# Reading the interface between a minibinder and FliT

Target, the flagellar protein FliT from Zetaproteobacteria: MNASDDQLAVTDATQLLAQCRTRLDDLNRAVKRQQWQEAAVIAADYAAMLAMLGEIGTPASVAEEIVQLDIRHRRCMRTLSRQMAAVTEDIASLEAGEKAARRSRDLVTTIYHQ

Starting binder, 89 residues: SAEELRQKLWAGPSSDEEFAALEEEAKGDVRLKIYVLTYKVMWLYDQDDEEAARELAEEIEELIKEVDEEHQPILYEIYKELLEFLEDD

Structure prediction before any mutation:
């Protein structure tokens, strides 16, 4: 790989990471405001951007920030799930799997990372 | 390769066997080991094994000290984010 290709790949990954960062901020705000439909759309956008990062390759220089963003994303999704569990508890105790919902947080993340 | 390991981590490993294999793949590269263990901490926490998750997080902090000083700051930022994940609110 020549130096031009390396610079282009880093620039593309950096740009996508900045967009991912912005979407996670939007997701956090949507979750705090309990705007769940909005949060789902934003989470899908984030997952699509991560898929694009996977296709263009992730240089070592951006890999650490991806890990950092993934931790934030998982925390946001856990908060969202707890909010939904609280509402569901009032209706039907669907969160009988509150423990299962915590364990299935990885499943939701896996779906987004496919 | 490092890229292949990262993609496996993104896929969301979810068993002791998967993490053991990833840890073996990361052998000889402390930075990759820190990534693998970071995901394992989150997995343990999601399995309601908070004590194991926190114990493993302490191991990560010690491993960061073995990394070149130039790369330590970003790893400590990741570690800080992981600690916030463990605070659970």
């Amino acid at each position: 790989m020549n130096a031009s290709d390396d610079q282009l790949a880093v620039t593309d990954a950096t740009q996508l990471l900045a967009q991912c960062r912005t979407r996670l901020d939007d997701l956090n705000r949507a979750v705090k405001r309990q705007q769940w439909q909005e949060a789902a759309v934003i989470a899908a956008d984030y997952a699509a951007m991560l898929a694009m990062l996977g296709e263009i390759g992730t240089p070592a220089s951006v890999a650490e920030e991806i890990v950092q963003l993934d931790i934030r994303h998982r925390r946001c999704m856990r908060t969202l799930s707890r909010q939904m569990a609280a509402v569901t508890e009032d209706i039907a105790s669907l969160e009988a799997g509150e423990k299962a919902a915590r364990r299935s947080r990885d499943l939701v993340t896996t779906i987004y990372h496919q | 390769s490092a890229e292949e390991l990262r993609q496996k981590l993104w896929a969301g490993p979810s068993s002791d066997e998967e993490f053991a294999a990833l840890e073996e793949e990361a052998k000889g590269d402390v930075r990759l080991k820190i990534y693998v263990l970071t995901y394992k901490v989150m997995w343990l926490y999601d399995q309601d094994d908070e004590e194991a998750a926190r114990e493993l997080a302490e191991e990560i902090e010690e491993l960061i000290k073995e990394v070149d000083e130039e790369h330590q700051p970003i790893l400590y930022e990741i570690y800080k984010e992981l600690l916030e994940f463990l605070e659970d609110d």

The site is mainly a helical stretch of FliT, where nonpolar A63, I66, V67 and I71 lie among acidic E64 and D70 and arginines running from R72 to R82. The binder meets it with helices 1, 3 and 5 and an acidic tail.

Nothing here was made or tested; all structures and binding effects are predictions. Each variant carries mutations in the binder and is compared with the parent, the best design so far, which it replaces only if it ranks higher.

## E77L+E81L+L82V

Problem: Say we engineer E77L+E81L+L82V into the binder. Gain, loss, or no real change in binding?

Solution: A large predicted loss. In the parent's helix 5, E81 lies against target Q68 and I71 and forms a salt bridge with target R72, which leucine cannot do. E77 and L82 only graze the target. The variant cannot be placed reliably, so its contacts are unknown.

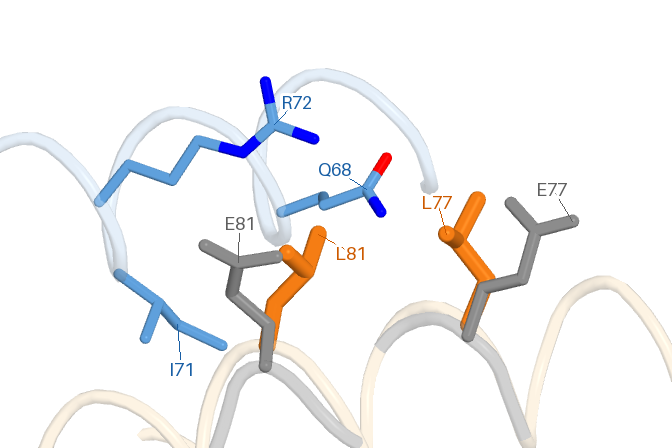
E81L and E77L laid onto the parent's pose near target Q68, I71 and R72, with old side chains gray, new ones orange and target residues blue. The close-ups each come from a single predicted structure, whose polar contacts are dashed; some don't hold up in repeat predictions, and the text doesn't count them.

## Q7E+D48E

Problem: Is the Q7E+D48E variant worse at binding than the parent?

Solution: No, they are predicted to be comparable. Binder Q7, in helix 1, gives up only a faint touch on target G54, and loop position 48 makes no lasting contact with either side chain.

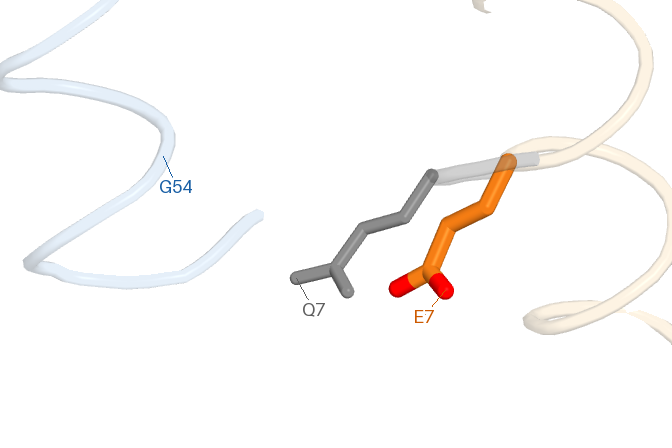
Q7E near target G54.

## E3I+L82A+D88E

Problem: What does E3I+L82A+D88E do to target engagement?

Solution: Probably much weaker engagement. Tail position 88 loses its salt bridge to target R78, and binder T38 and F85 leave target I71. Positions 3 and 82 hardly reach FliT before or after, though alanine at 82 might loosen the binder's own packing.

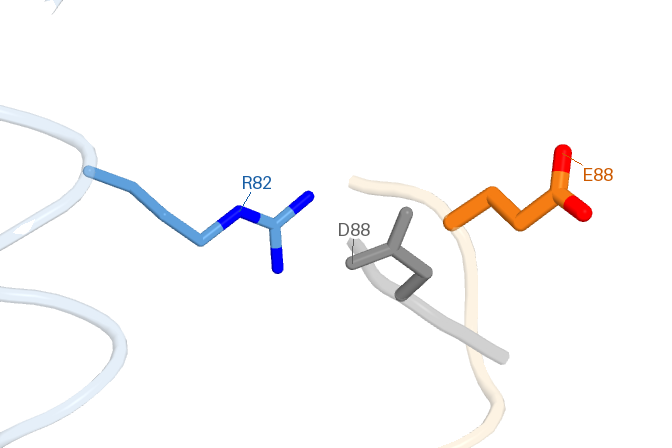
D88E near target R82, with the parent laid onto the new pose.

## R31V+E77D

Problem: Which label fits R31V+E77D: beneficial, detrimental, or neutral?

Solution: Neutral, as modelled. Valine removes the salt bridge from binder R31, in helix 3, to target E64, but binder H71 gains a hydrogen bond to that residue, perhaps compensating. Position 77 still just brushes target Q68.

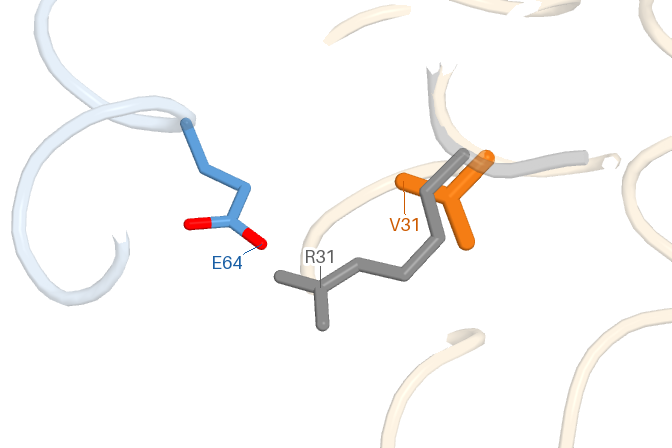
R31V near target E64.

## Q7E+D46E+D88E

Problem: Suppose we introduce Q7E+D46E+D88E. Gain, loss, or no real change?

Solution: No real change is predicted. The longer E46, in helix 3, reaches target R74 for a salt bridge. Binder E88 trades target R78 for a salt bridge to R75 and a hydrogen bond to T79, while E7 stays clear. The arginine cluster seems to offer acids interchangeable partners.

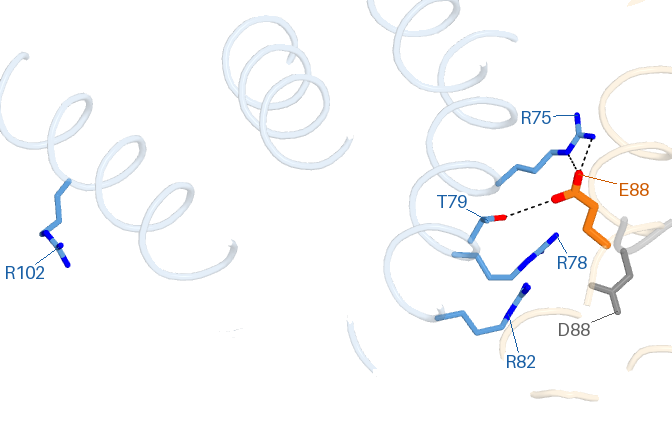
D88E among target R75, R78, T79, R82 and R102.

## E3N+D88E

Problem: Does E3N+D88E bind worse than the parent?

Solution: No, their computed binding is similar. Binder N3 skims target G57 and T58 as glutamate did. E88 loses steady contact, but neighboring D89 picks up target R75. With D88E tolerated twice, and a polar swap tolerated at position 3, suspicion for the earlier loss falls on L82A or E3I.

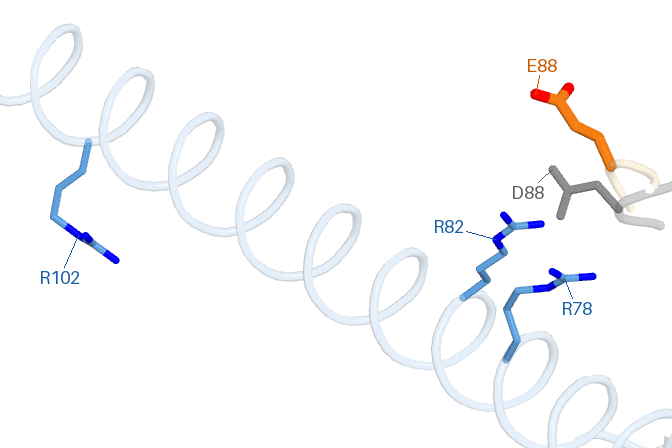
D88E near target R78, R82 and R102.

## M42I+I78V+F85I

Problem: How should M42I+I78V+F85I affect target engagement?

Solution: Probably far weaker engagement. In helix 3, position 42 withdraws from target I71 and R74. In helix 5, position 78 loses target E64 and V67, and position 85 loses target I71 and R74. These shorter, branched side chains likely cover the central surface less well, though their individual costs are unknown.

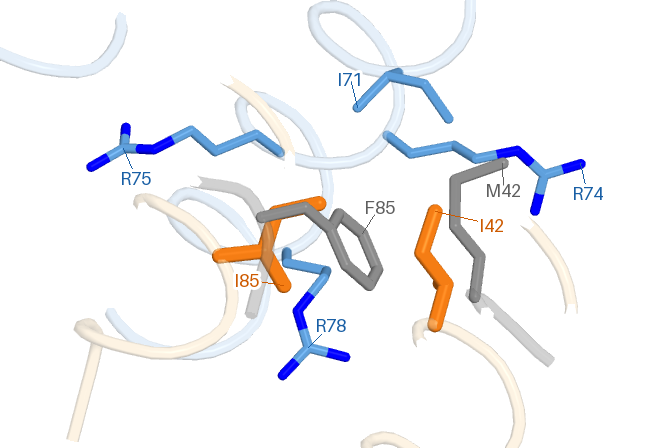
F85I and M42I near target I71, R74, R75 and R78.

## A11V+Y39R

Problem: Is A11V+Y39R beneficial, detrimental, or neutral?

Solution: Neutral, by prediction. Binder Y39, in helix 3, rests on target V67, D70 and R74 and hydrogen-bonds to D70. Arginine instead forms a salt bridge with D70 but sits near the like-charged R74, so gains and costs may cancel. Position 11 stays off the target.

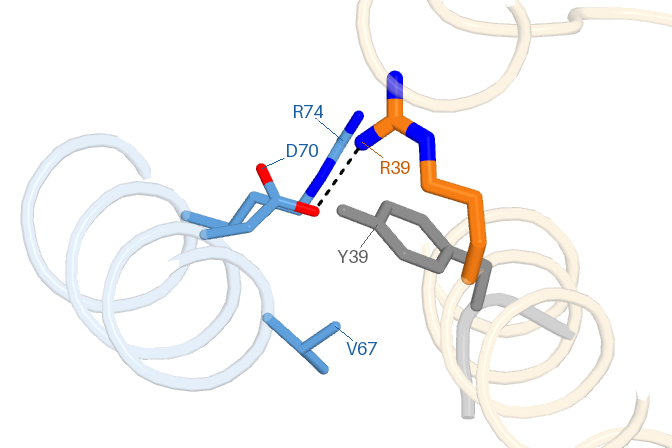
Y39R near target V67, D70 and R74.

## E3V+A11F+Y39W

Problem: Say we build in E3V+A11F+Y39W. Does binding rise, fall, or hold?

Solution: It is expected to hold. Binder W39 keeps contact with target V67 and the hydrogen bond to D70, so another large side chain with a donor seems to serve. Binder V3 settles on target T58, and F11 finds no steady partner.

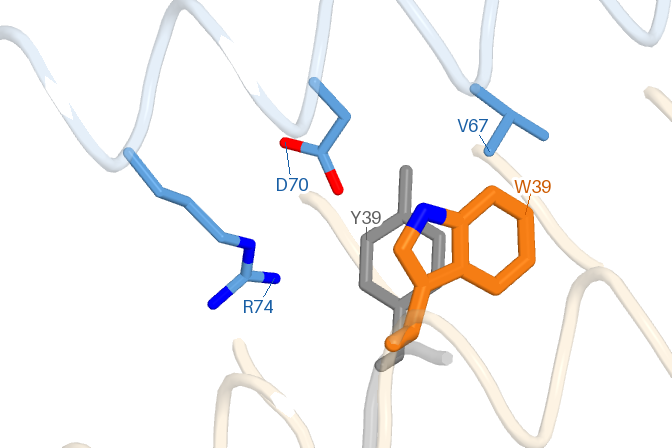
Y39W near target V67, D70 and R74.

## Y35F+Y45K

Problem: Is the Y35F+Y45K variant a worse binder than the parent?

Solution: No, it is predicted to be better, and it becomes the parent. Both positions lie in helix 3. F35 gives up tyrosine's hydrogen bond to target E64 but covers A63 as well as E64 and V67, plausibly suiting this largely nonpolar patch. K45 still lies against target R78, despite their like charges. Binder D46 gains a salt bridge to R78, and binder E77 and E81 hydrogen-bond to target Q68, while E81 and F85 leave target I71. Neither mutation can be credited alone.

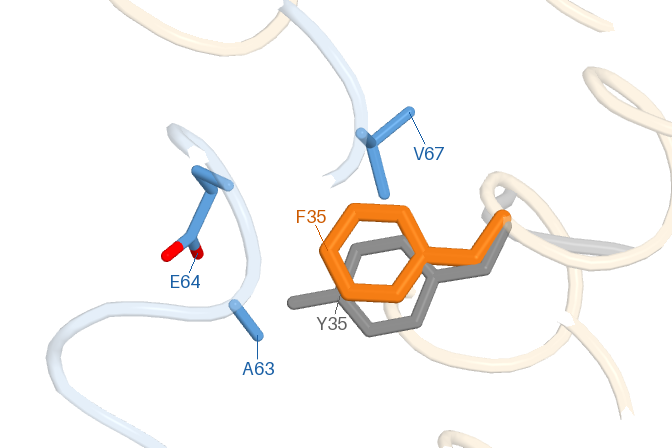
Y35F near target A63, E64 and V67.

## W10Q+L75F+E81D

Problem: What follows from W10Q+L75F+E81D for target engagement?

Solution: Probably stronger engagement, and these mutations are carried forward too. In helix 5, the larger F75 rests on target E64, which leucine scarcely reached, and the shorter D81 keeps the bonds to target Q68 and R72. In helix 1, Q10 gives up tryptophan's packing against target T58 and I66, but binder E3 and R6 take over those respective contacts. Helix 1 may be seating differently, although the gain belongs to the combination.

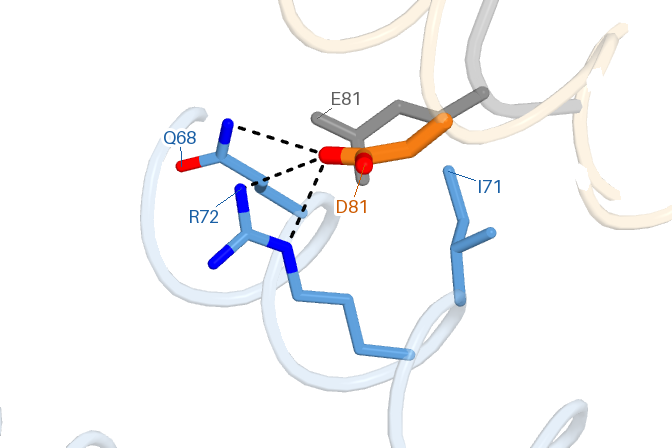
E81D near target Q68, I71 and R72.

## E77A+L82M

Problem: Would you call E77A+L82M beneficial, detrimental, or neutral?

Solution: Neutral in the model, so the parent stays. Alanine drops the hydrogen bond from position 77 to target Q68, which therefore looks dispensable. Binder M82 grazes target I71 as leucine did, and is similar in size.

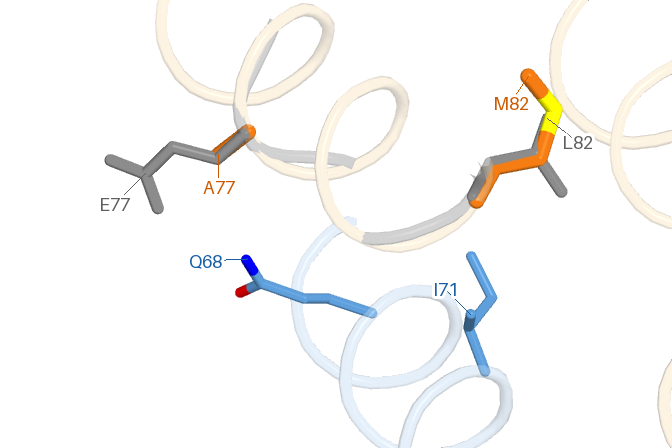
E77A and L82M near target Q68 and I71.

## Q10Y+K45A+E77D

Problem: Say we make Q10Y+K45A+E77D. Gain, loss, or no real change?

Solution: A predicted loss. Binder Y10 leans on target I66, while binder E3 and R6 lose T58 and I66 on the target, suggesting that a ring here displaces its neighbors. A45 hardly reaches target R78, and D77 loses the hydrogen bond to target Q68. Since alanine at 77 was tolerated, positions 10 and 45 are likelier causes.

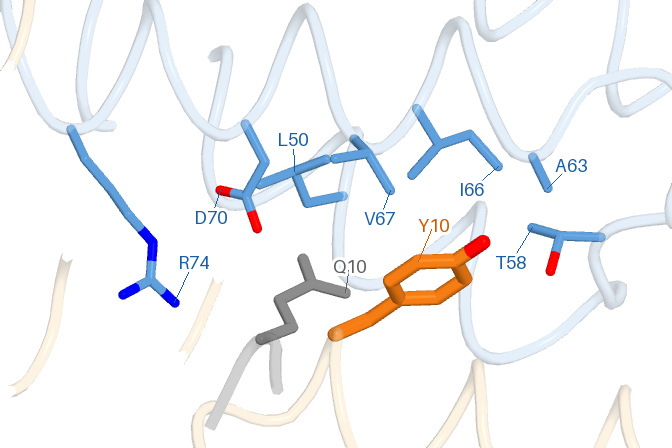
Q10Y near target T58, A63, I66 and V67.

## F35L+L82F+E84Q

Problem: Is F35L+L82F+E84Q worse at binding than the parent?

Solution: Yes, far worse by prediction. Binder L35 keeps target V67 but no longer spans A63 and E64. In helix 5, Q84 reduces a salt bridge with target R75 to a hydrogen bond and packing. F82 still only skims target I71, so any cost there may arise inside the binder.

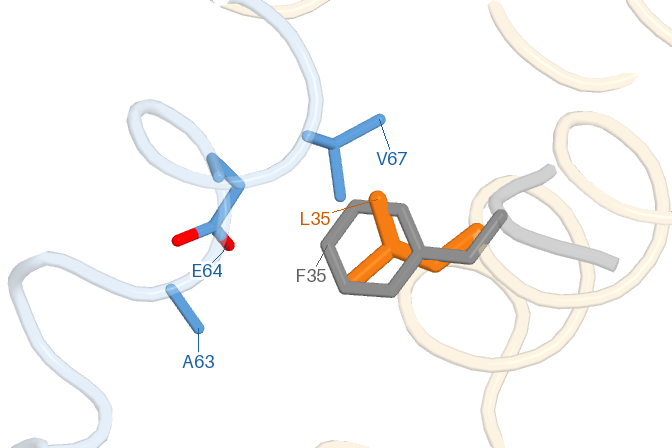
F35L near target A63, E64 and V67.

## F35K+L82M+F85H

Problem: How would F35K+L82M+F85H change target engagement?

Solution: Probably weaker engagement. Binder K35 gains a salt bridge to target E64 but loses A63. H85 keeps target R78 while letting go of R74 and R75, and M82 makes no steady contact. L82M was tolerated earlier, which points toward the lost phenylalanines.

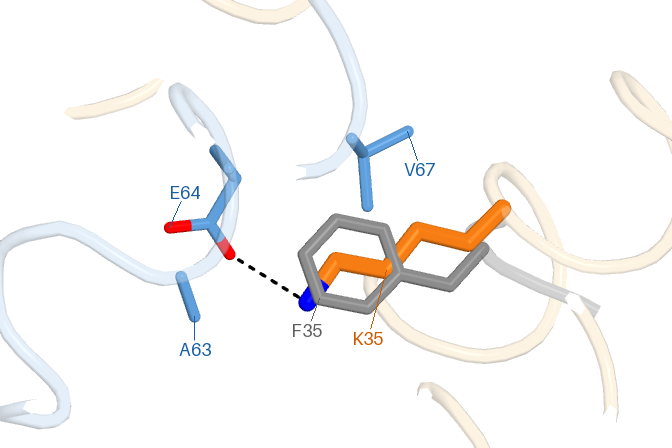
F35K near target A63, E64 and V67.

## Y39T+L82F+D89E

Problem: Which describes Y39T+L82F+D89E: beneficial, detrimental, or neutral?

Solution: Strongly detrimental, as predicted, and no dependable binding arrangement emerges. Threonine may be too short to reach target D70 as tyrosine, tryptophan and arginine did. However, L82F also featured in another large loss, and the parent's D89 has a backbone hydrogen bond with target R82, so the cause is unresolved.

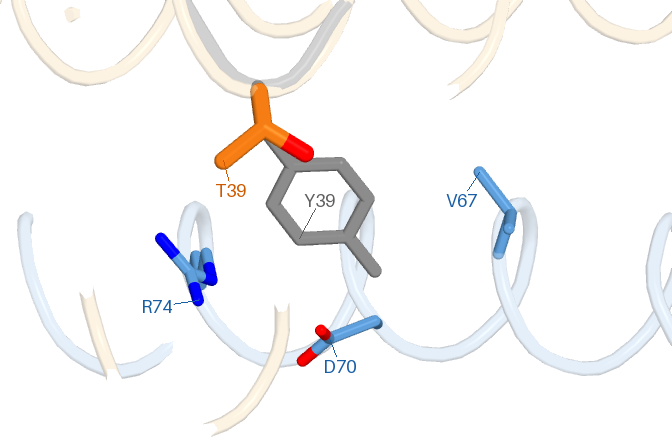
Y39T laid onto the parent's pose near target V67, D70 and R74.

## What FliT wants from a binder

The best design carries W10Q+Y35F+Y45K+L75F+E81D. Its predicted binding is far better than that of the start, and its interface is modelled with confidence.

Final binder: SAEELRQKLQAGPSSDEEFAALEEEAKGDVRLKIFVLTYKVMWLKDQDDEEAARELAEEIEELIKEVDEEHQPIFYEIYKDLLEFLEDD

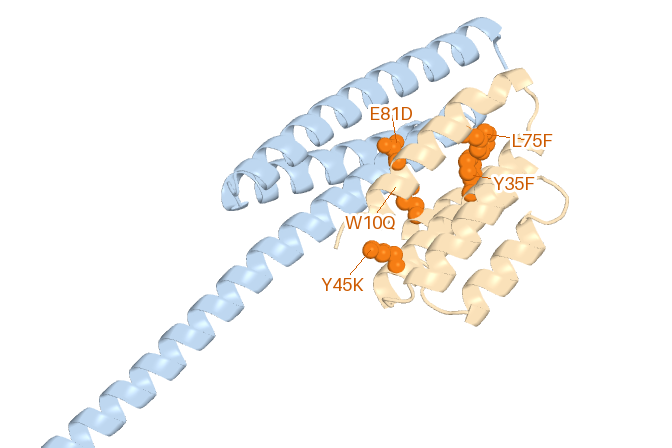
The final complex, with FliT pale blue, the binder pale orange and side chains that differ from the start as orange spheres.

The predictions favor broad nonpolar coverage along the target helix. Binder F35 spans target A63, E64 and V67, supported by binder I74, F75 and I78. Binder T38 and M42 cover target I71, and binder F85 lies against target R74, R75 and R78. Position 39 appears to need a long side chain that can bond to target D70.

Around this center, they favor acids facing the arginines: binder D81 with target R72, E84 and D88 with R75, and D46 with R78. The tail's exact pairings can vary. In helix 1, glutamine at 10 accompanies useful-looking contacts from binder E3 and R6 to target T58 and I66.

The predictions argue against shrinking the side chains at binder positions 35, 39, 42, 78 and 85, or removing the acids at 81 and 84. Position 82 seems safest as leucine or methionine, despite hardly meeting the target. These cautions are inferences, since every variant combines mutations.